The target is a peptidyl-prolyl cis-trans isomerase from the Patescibacteria group.

Target sequence: MEAITDGQFDELKSEPIIPSSLGIEILVPGSGEAVKIGDRVKVNYSGSFLDGEEFDSNWNKGNPFIFPGGAGYVIKGWDFGLIGMRVGEKRKLTVPPELGYGVTGTPGGLIPPNATLVFEVELLGINNQ

Starting minibinder sequence: QSFFDELFKSPPSLSALKGILSEEEFKELIKEIEKLSDEEFQKIFEGIDKKDFIEVAKENLSQ

A model of the two together, with the target as the first chain:
Amino acid sequence: MEAITDGQFDELKSEPIIPSSLGIEILVPGSGEAVKIGDRVKVNYSGSFLDGEEFDSNWNKGNPFIFPGGAGYVIKGWDFGLIGMRVGEKRKLTVPPELGYGVTGTPGGLIPPNATLVFEVELLGINNQ
Amino acid sequence: QSFFDELFKSPPSLSALKGILSEEEFKELIKEIEKLSDEEFQKIFEGIDKKDFIEVAKENLSQ
Repeated sequence: MEAITDGQFDELKSEPIIPSSLGIEILVPGSGEAVKIGDRVKVNYSGSFLDGEEFDSNWNKGNPFIFPGGAGYVIKGWDFGLIGMRVGEKRKLTVPPELGYGVTGTPGGLIPPNATLVFEVELLGINNQ
Repeated sequence: QSFFDELFKSPPSLSALKGILSEEEFKELIKEIEKLSDEEFQKIFEGIDKKDFIEVAKENLSQ
């Protein structure tokens, strides 16, 4: 009845607000507990530019990337985009520059200024539990 | 030294540092971070505890 108050009936109101500019697509669903802010997550990932050129990946190298999610250890697109993932889930993140490396890019120029980045991220574990 | 100084001009994320540095360079960066005072570290990595950051970074080294 109160469609104007959808945010109050919608469970999205109890979750972090995800910037609308962040593209999130679930490629493979996961199961179990969802990642919360501060959870230590273990991921495989690949990152590419919009033209498909890969700039980084740990995929199938036996070196999962581990960090506290939502805690400023990684670019904002990841801090927002990994919240709510469940183990086994794979997401495609389309990260605009304001949620990535911005107008500066990275030192040395691997990521140039104003780059939109595409990541595939697979959640391997949460808090080693 | 000037390479690491340039890295700290813009607050880097852990993923950016790991993606552009060799394993040896990443180890050296961790040593330089260890030399920072807590105040200097907070200016670069706002809102993150220095000890926790170093622990997370080292956890990613042995791979």

Nothing here is measured in a lab: every structure and every outcome is a computational prediction.

## Design 1

Q: What is the predicted net effect of S13N on the starting design?

A: A net loss in predicted binding. The binder's loop residue Ser13 becomes a larger amide, but neither version docks reliably, so no contacts explain the loss. The starting sequence remains the working design.

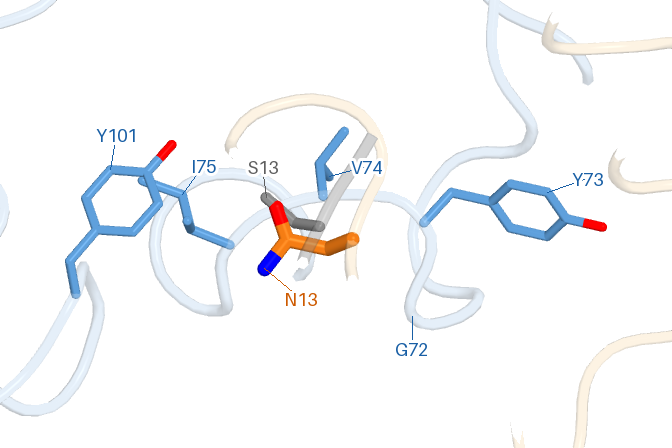
S13N near target Tyr73, Val74 and Ile75, with the old side chain gray, the new one orange and target residues blue. In every panel, a dashed line is a polar contact in that particular model; a bond that most other predictions lack is treated as absent in the text.

## Design 2

Q: Would G19L be expected to mature affinity?

A: Yes, predicted affinity rises. With Gly19 in helix 2, the binder has no dependable placement. Leu19 settles against the target's Phe55, Asp56, Leu110 and Ile111. This largely hydrophobic patch probably gives leucine an anchorage, and replacing flexible glycine may also steady the helix. G19L joins the working design.

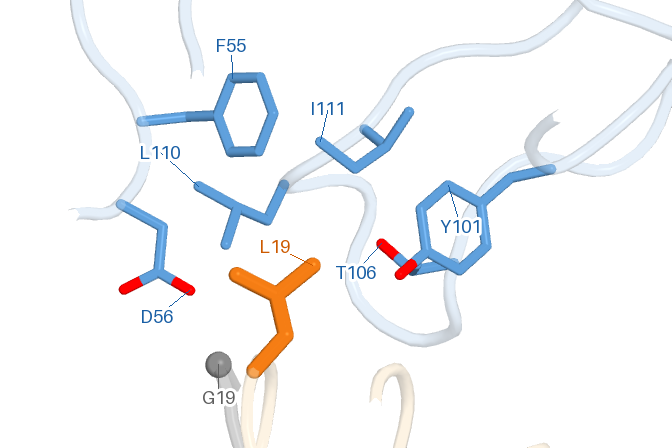
G19L with target Phe55, Asp56, Leu110 and Ile111.

## Design 3

Q: Is L19D+I20K+E55V a help, a hindrance or neither?

A: A major hindrance to predicted binding. In the working design, Leu19 covers its hydrophobic patch, Ile20 rests on target Thr106 and Pro107, and Glu55 in helix 5 forms a salt bridge with target Arg40. The variant no longer docks convincingly. Charging two nonpolar contacts and removing a charge partner could each do harm, but their effects cannot be separated. All three edits are dropped.

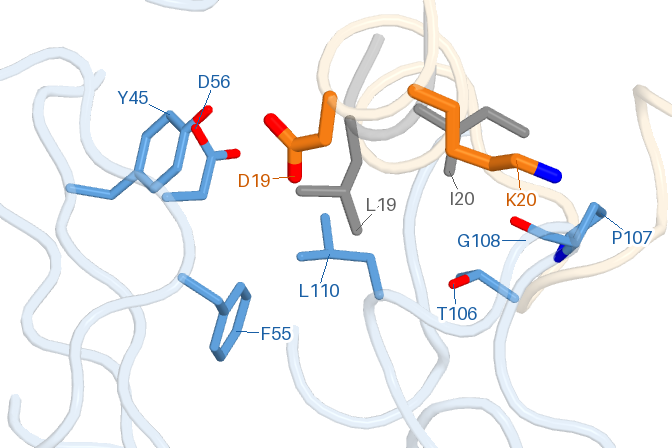
L19D+I20K laid onto the earlier pose, near target Phe55, Asp56, Thr106 and Pro107.

## Design 4

Q: Should F53L be avoided?

A: Yes, modelled binding drops. The binder's Phe53, in helix 5, lies against target Tyr73, and so does Leu53. Since the contact survives, its quality may be what matters: a broad aromatic ring probably fits tyrosine better than a smaller aliphatic group. Phe53 stays.

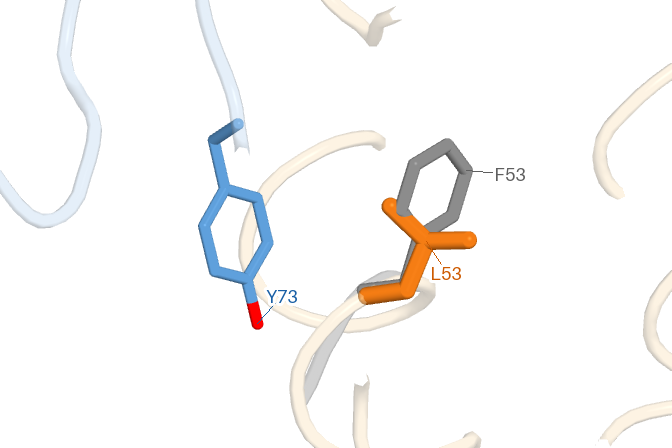
F53L beside target Tyr73.

## Design 5

Q: What is the net effect of S13N+A16E+D52E?

A: A net gain in predicted binding. In the binder's loop, Ser13 touches target Val74, while Asn13 also reaches Tyr73. In helix 2, Glu16 keeps alanine's contact with target Tyr101 and adds Thr106. In helix 5, Asp52 only grazes target Arg40 and Tyr73, whereas the longer Glu52 lies against Tyr73 and hydrogen-bonds to it.

Extra reach may explain the gain, though no single edit can be credited, and S13N alone fares worse in the starting sequence. All three are carried forward.

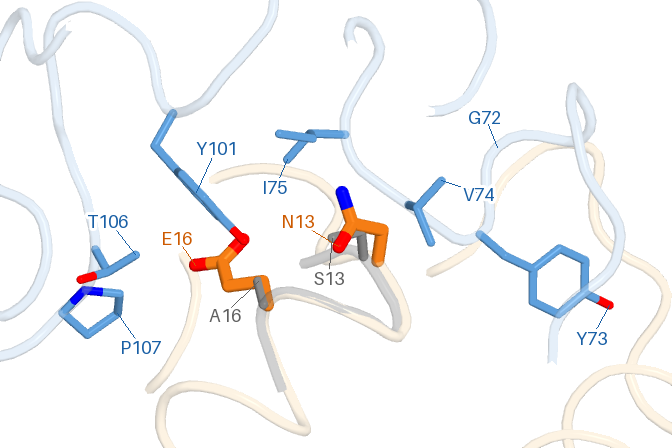
S13N+A16E with target Tyr73, Val74, Tyr101 and Thr106.

## Design 6

Q: Would L29A count as an affinity-maturing edit?

A: Yes, computed affinity improves. Neither leucine nor alanine at this helix 3 position keeps contact with the target. Elsewhere, hydrogen bonds disappear between binder Ser15 and the backbone of target Ile75, and between binder Glu52 and target Tyr73. These changes do not explain the gain. L29A is kept.

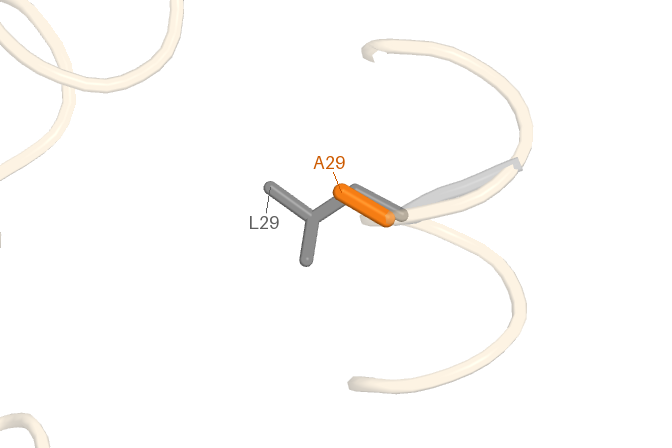
L29A, with no target residue close enough to draw.

## Design 7

Q: What is the verdict on D5E: help, hindrance or neither?

A: Neither, by prediction. Both acidic side chains in helix 1 lack a lasting target contact. Binder Phe8 loses its contact with target Pro107, and binder Glu52 loses a salt bridge that the working design makes with target Arg40, at no evident cost. Asp5 stays.

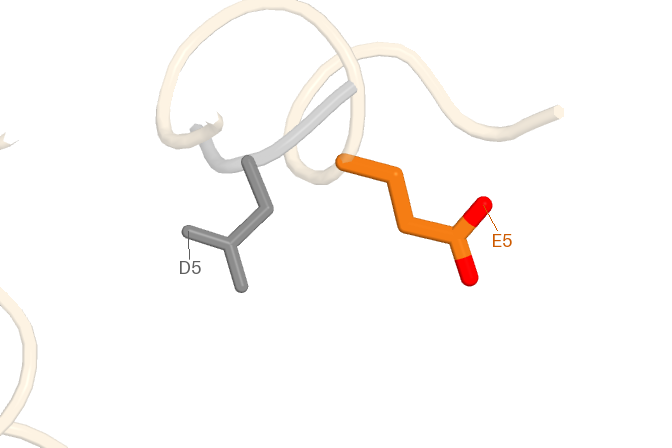
D5E, with the old binder laid onto the new pose.

## Design 8

Q: Is F53I an edit to avoid?

A: Yes, predicted binding falls sharply. Like Phe53, Ile53 touches target Tyr73, but its helix 5 neighbours change partners. Binder Val56 loses target Phe67 and Tyr73, while binder Glu52 trades its salt bridge to target Arg40 for packing and a hydrogen bond with Tyr73. Swapping a flat ring for a beta-branched side chain may disturb how the helix sits. Phe53 is retained.

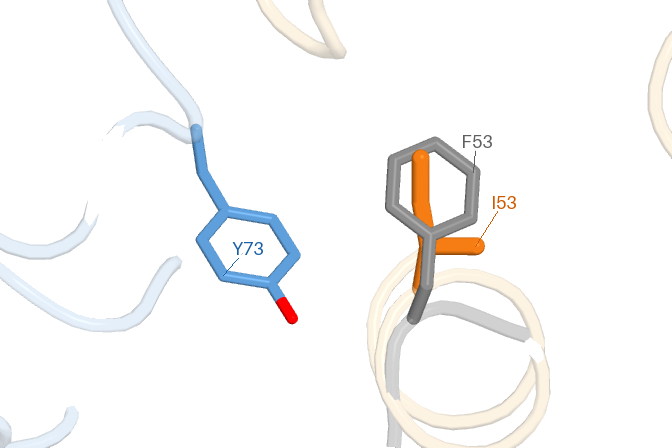
F53I beside target Tyr73.

## Design 9

Q: What does K51E do to binding overall?

A: No net effect is predicted. Although position 51 belongs to the binder's helix 5, neither lysine nor glutamate engages the target steadily, which probably makes the charge reversal tolerable. The working design is unchanged.

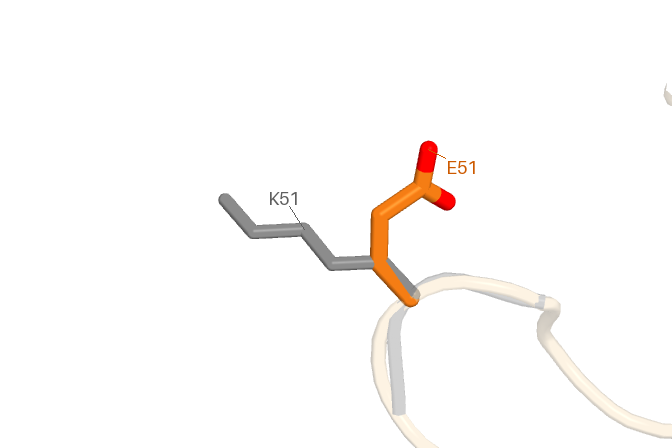
K51E, with no target residue in drawing range.

## Design 10

Q: Does P11K+I20L mature affinity?

A: Yes, modelled affinity increases. The binder's loop position 11 has no stable target contact before or after. In helix 2, Ile20 touches target Thr106, Pro107 and Leu110, while Leu20 keeps only the first two. Binder Phe8 also leaves target Pro107. Lost contacts hardly explain a gain; leucine's greater helix preference or a freer loop might, but neither edit is tested alone. Both enter the working design.

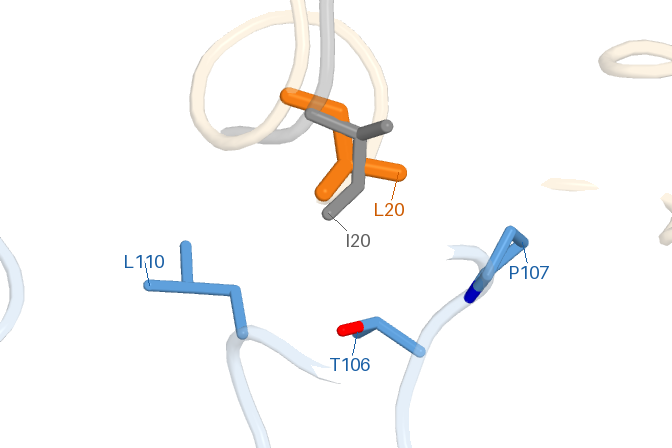
I20L with target Thr106, Pro107 and Leu110.

## Design 11

Q: Does L36M help, hinder or do neither?

A: Neither, as predicted binding holds level. One hydrophobic side chain replaces another in a binder loop, and neither makes a persistent target contact. Leu36 stays.

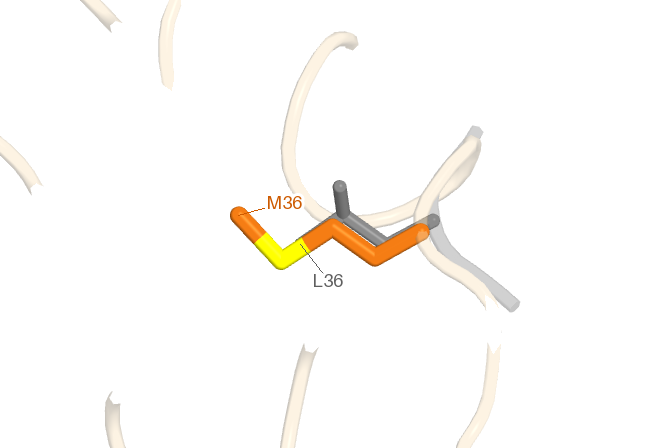
L36M, with no target residue near enough to show.

## Design 12

Q: Should S15A+Q42E+S62K be avoided?

A: Not necessarily; the prediction is neutral. In helix 2, Ala15 preserves serine's contacts with target Phe65 and Val74 and its hydrogen bond with target Tyr73. That bond joins the two backbones, which probably makes the serine hydroxyl dispensable. Binder positions 42, in helix 4, and 62, in a loop, have no regular target partner either way. The edits are not adopted.

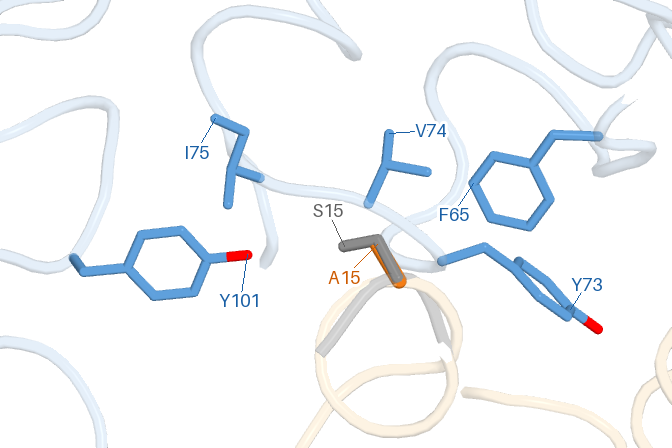
S15A with target Phe65, Tyr73 and Val74.

## Design 13

Q: What is the net result of S10Q?

A: No net change in computed binding. The binder's Ser10, in helix 1, only brushes target Pro107, and the longer glutamine does no more. Ser10 remains.

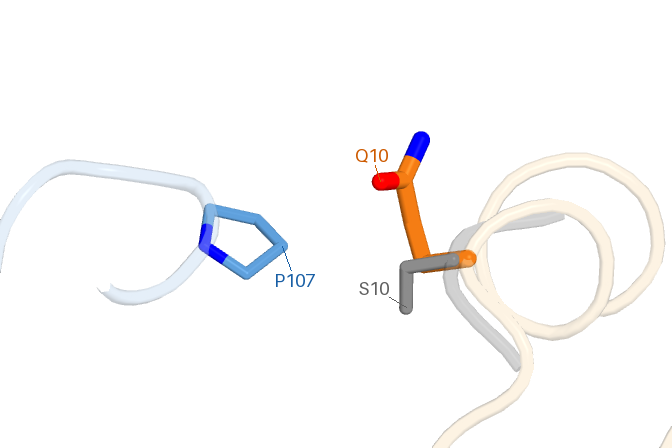
S10Q near target Pro107.

## Design 14

Q: Would D49E+F53V+E59Q be considered affinity-maturing?

A: No, it severely erodes predicted affinity. Beforehand, the binder's loop residue Asp49 skims target Tyr73, and binder Phe53 rests on that ring. Binder Glu59, in helix 5, pairs with target Arg40 and touches Ile66. Afterwards, there is no reliable placement. Losing the aromatic ring fits the other setbacks at position 53, and neutral glutamine cannot form a salt bridge, but the blame cannot be divided. None of the edits is kept.

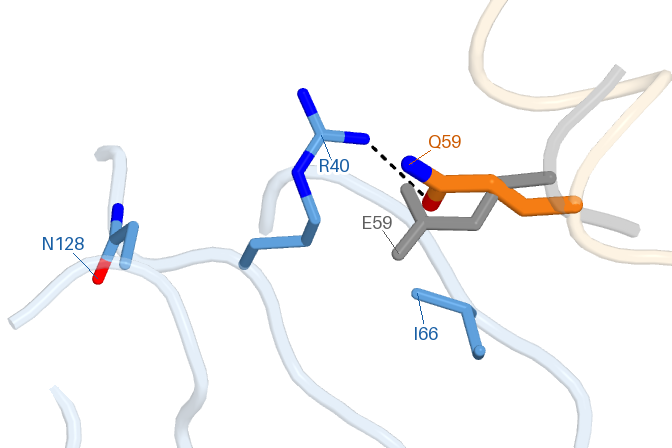
E59Q with target Arg40, Ile66 and Asn128.

## Design 15

Q: Is E25Q a help, a hindrance or neither?

A: Neither, really, in the prediction. The edit removes a negative charge from the binder's helix 3, where neither side chain holds on to the target. Glu25 stays.

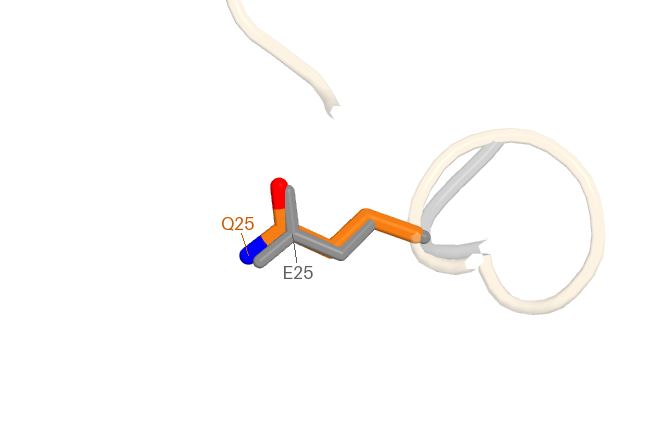
E25Q, with no target residue close enough to appear.

## Design 16

Q: Should a designer avoid S10M+V56Q+E59I?

A: Yes, modelled binding drops steeply. Binder Met10 makes fuller contact with target Pro107 than serine does. In helix 5, Gln56 keeps valine's contacts with target Pro68 and Tyr73 and adds a hydrogen bond to Arg40. Binder Ile59 touches target Arg40 and Ile66 but lacks glutamate's salt bridge. Binder Glu55 also loses its bridge to Arg40, and binder Asn60 stops packing against Ile66.

The new contacts probably fail to repay the lost charge pairing, although no edit is isolated. The working design stands.

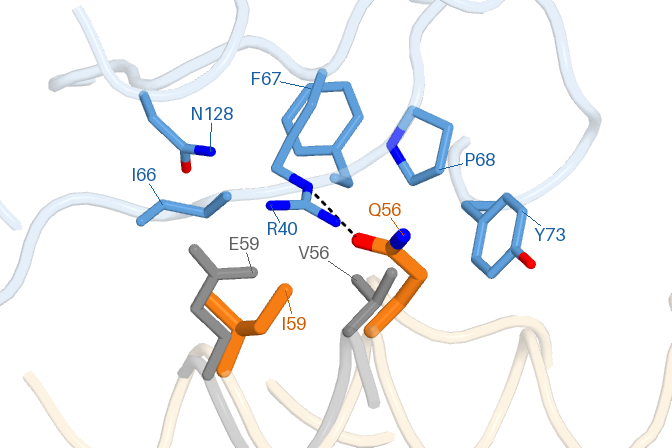
V56Q+E59I with target Arg40, Ile66, Pro68 and Tyr73.

## Design 17

Q: What is the net effect of D5E on the current working design?

A: Essentially none on predicted binding. With Lys11 and Leu20 now in the binder, position 5 in helix 1 still finds no consistent target partner as either acid. Asp5 is retained.

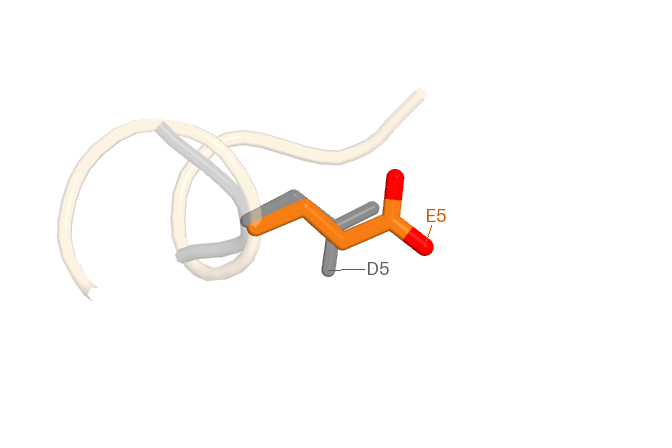
D5E, with no target residue within drawing distance.

## Design 18

Q: Is E39K an affinity-maturing edit?

A: No, predicted affinity stays flat. This charge reversal lies in the binder's helix 4, where neither residue has a sustained target contact. It is not carried forward.

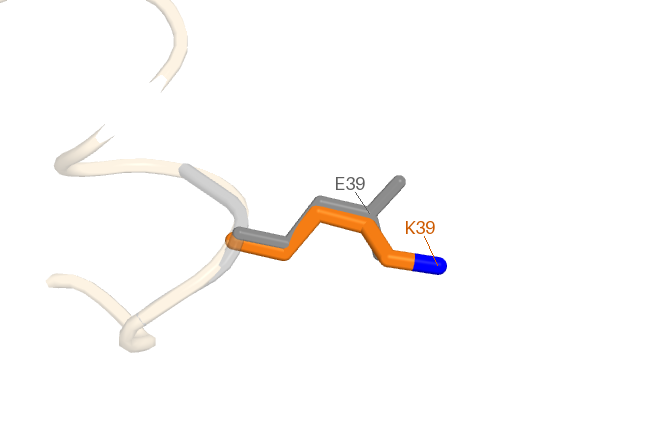
E39K, with no target residue near enough to draw.

## Design 19

Q: What is the verdict on N60Q: help, hindrance or neither?

A: A hindrance to predicted binding. Binder Asn60, in helix 5, nestles against target Phe65 and Ile66 and hydrogen-bonds to the Ile66 backbone. Gln60 keeps that bond and the Phe65 contact, but both it and binder Glu59 lose their packing against Ile66. The extra methylene may make the amide too long for a close fit. Asn60 stays.

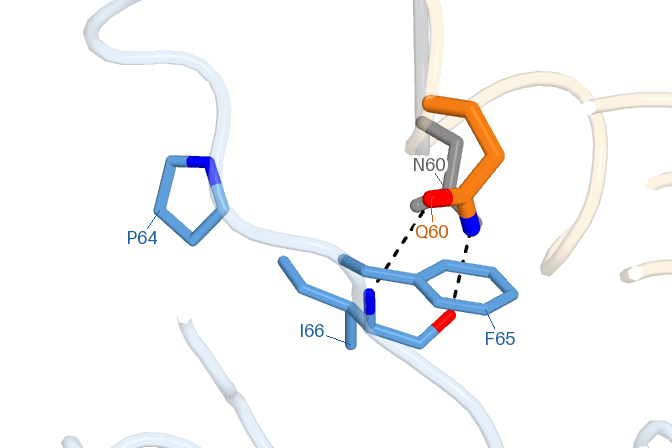
N60Q with target Pro64, Phe65 and Ile66.

## What the predictions favor

The best overall is design 10, which carries P11K+S13N+A16E+G19L+I20L+L29A+D52E. Its predicted binding is far better than the start's, and its interface is modelled with confidence.

Final sequence: QSFFDELFKSKPNLSELKLLLSEEEFKEAIKEIEKLSDEEFQKIFEGIDKKEFIEVAKENLSQ

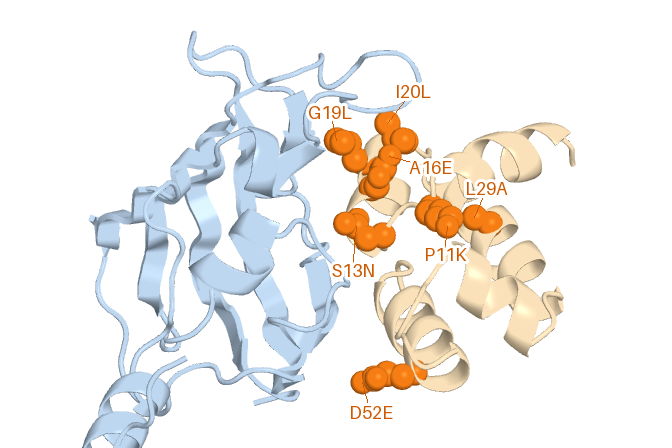
The whole final complex, with the target pale blue, the binder pale orange and side chains that differ from the start as orange spheres.

The predictions favor a hydrophobic anchor in helix 2: Leu19 on the target's Phe55, Asp56, Leu110 and Ile111, with Leu20 on target Thr106 and Pro107. Nearby, binder Asn13 hydrogen-bonds to the backbone of target Val74, while binder Leu14 and Ser15 pair their backbones with that of target Tyr73. Alanine also appears acceptable at position 15. Binder Glu16 and Lys18 rest on target Tyr101 and Phe65, respectively.

In helix 5, they favor aromatic Phe53, which joins binder Ile48 and Val56 around target Tyr73. The binder's acidic Glu55 and Glu59 pair with target Arg40, and its short amide Asn60 fits against target Phe65 and Ile66.

The predictions argue against aliphatic replacements for binder Phe53 and a longer amide at position 60. On the less direct evidence of combined edits, they also discourage charges at binder positions 19 and 20 and removal of the acids that face target Arg40.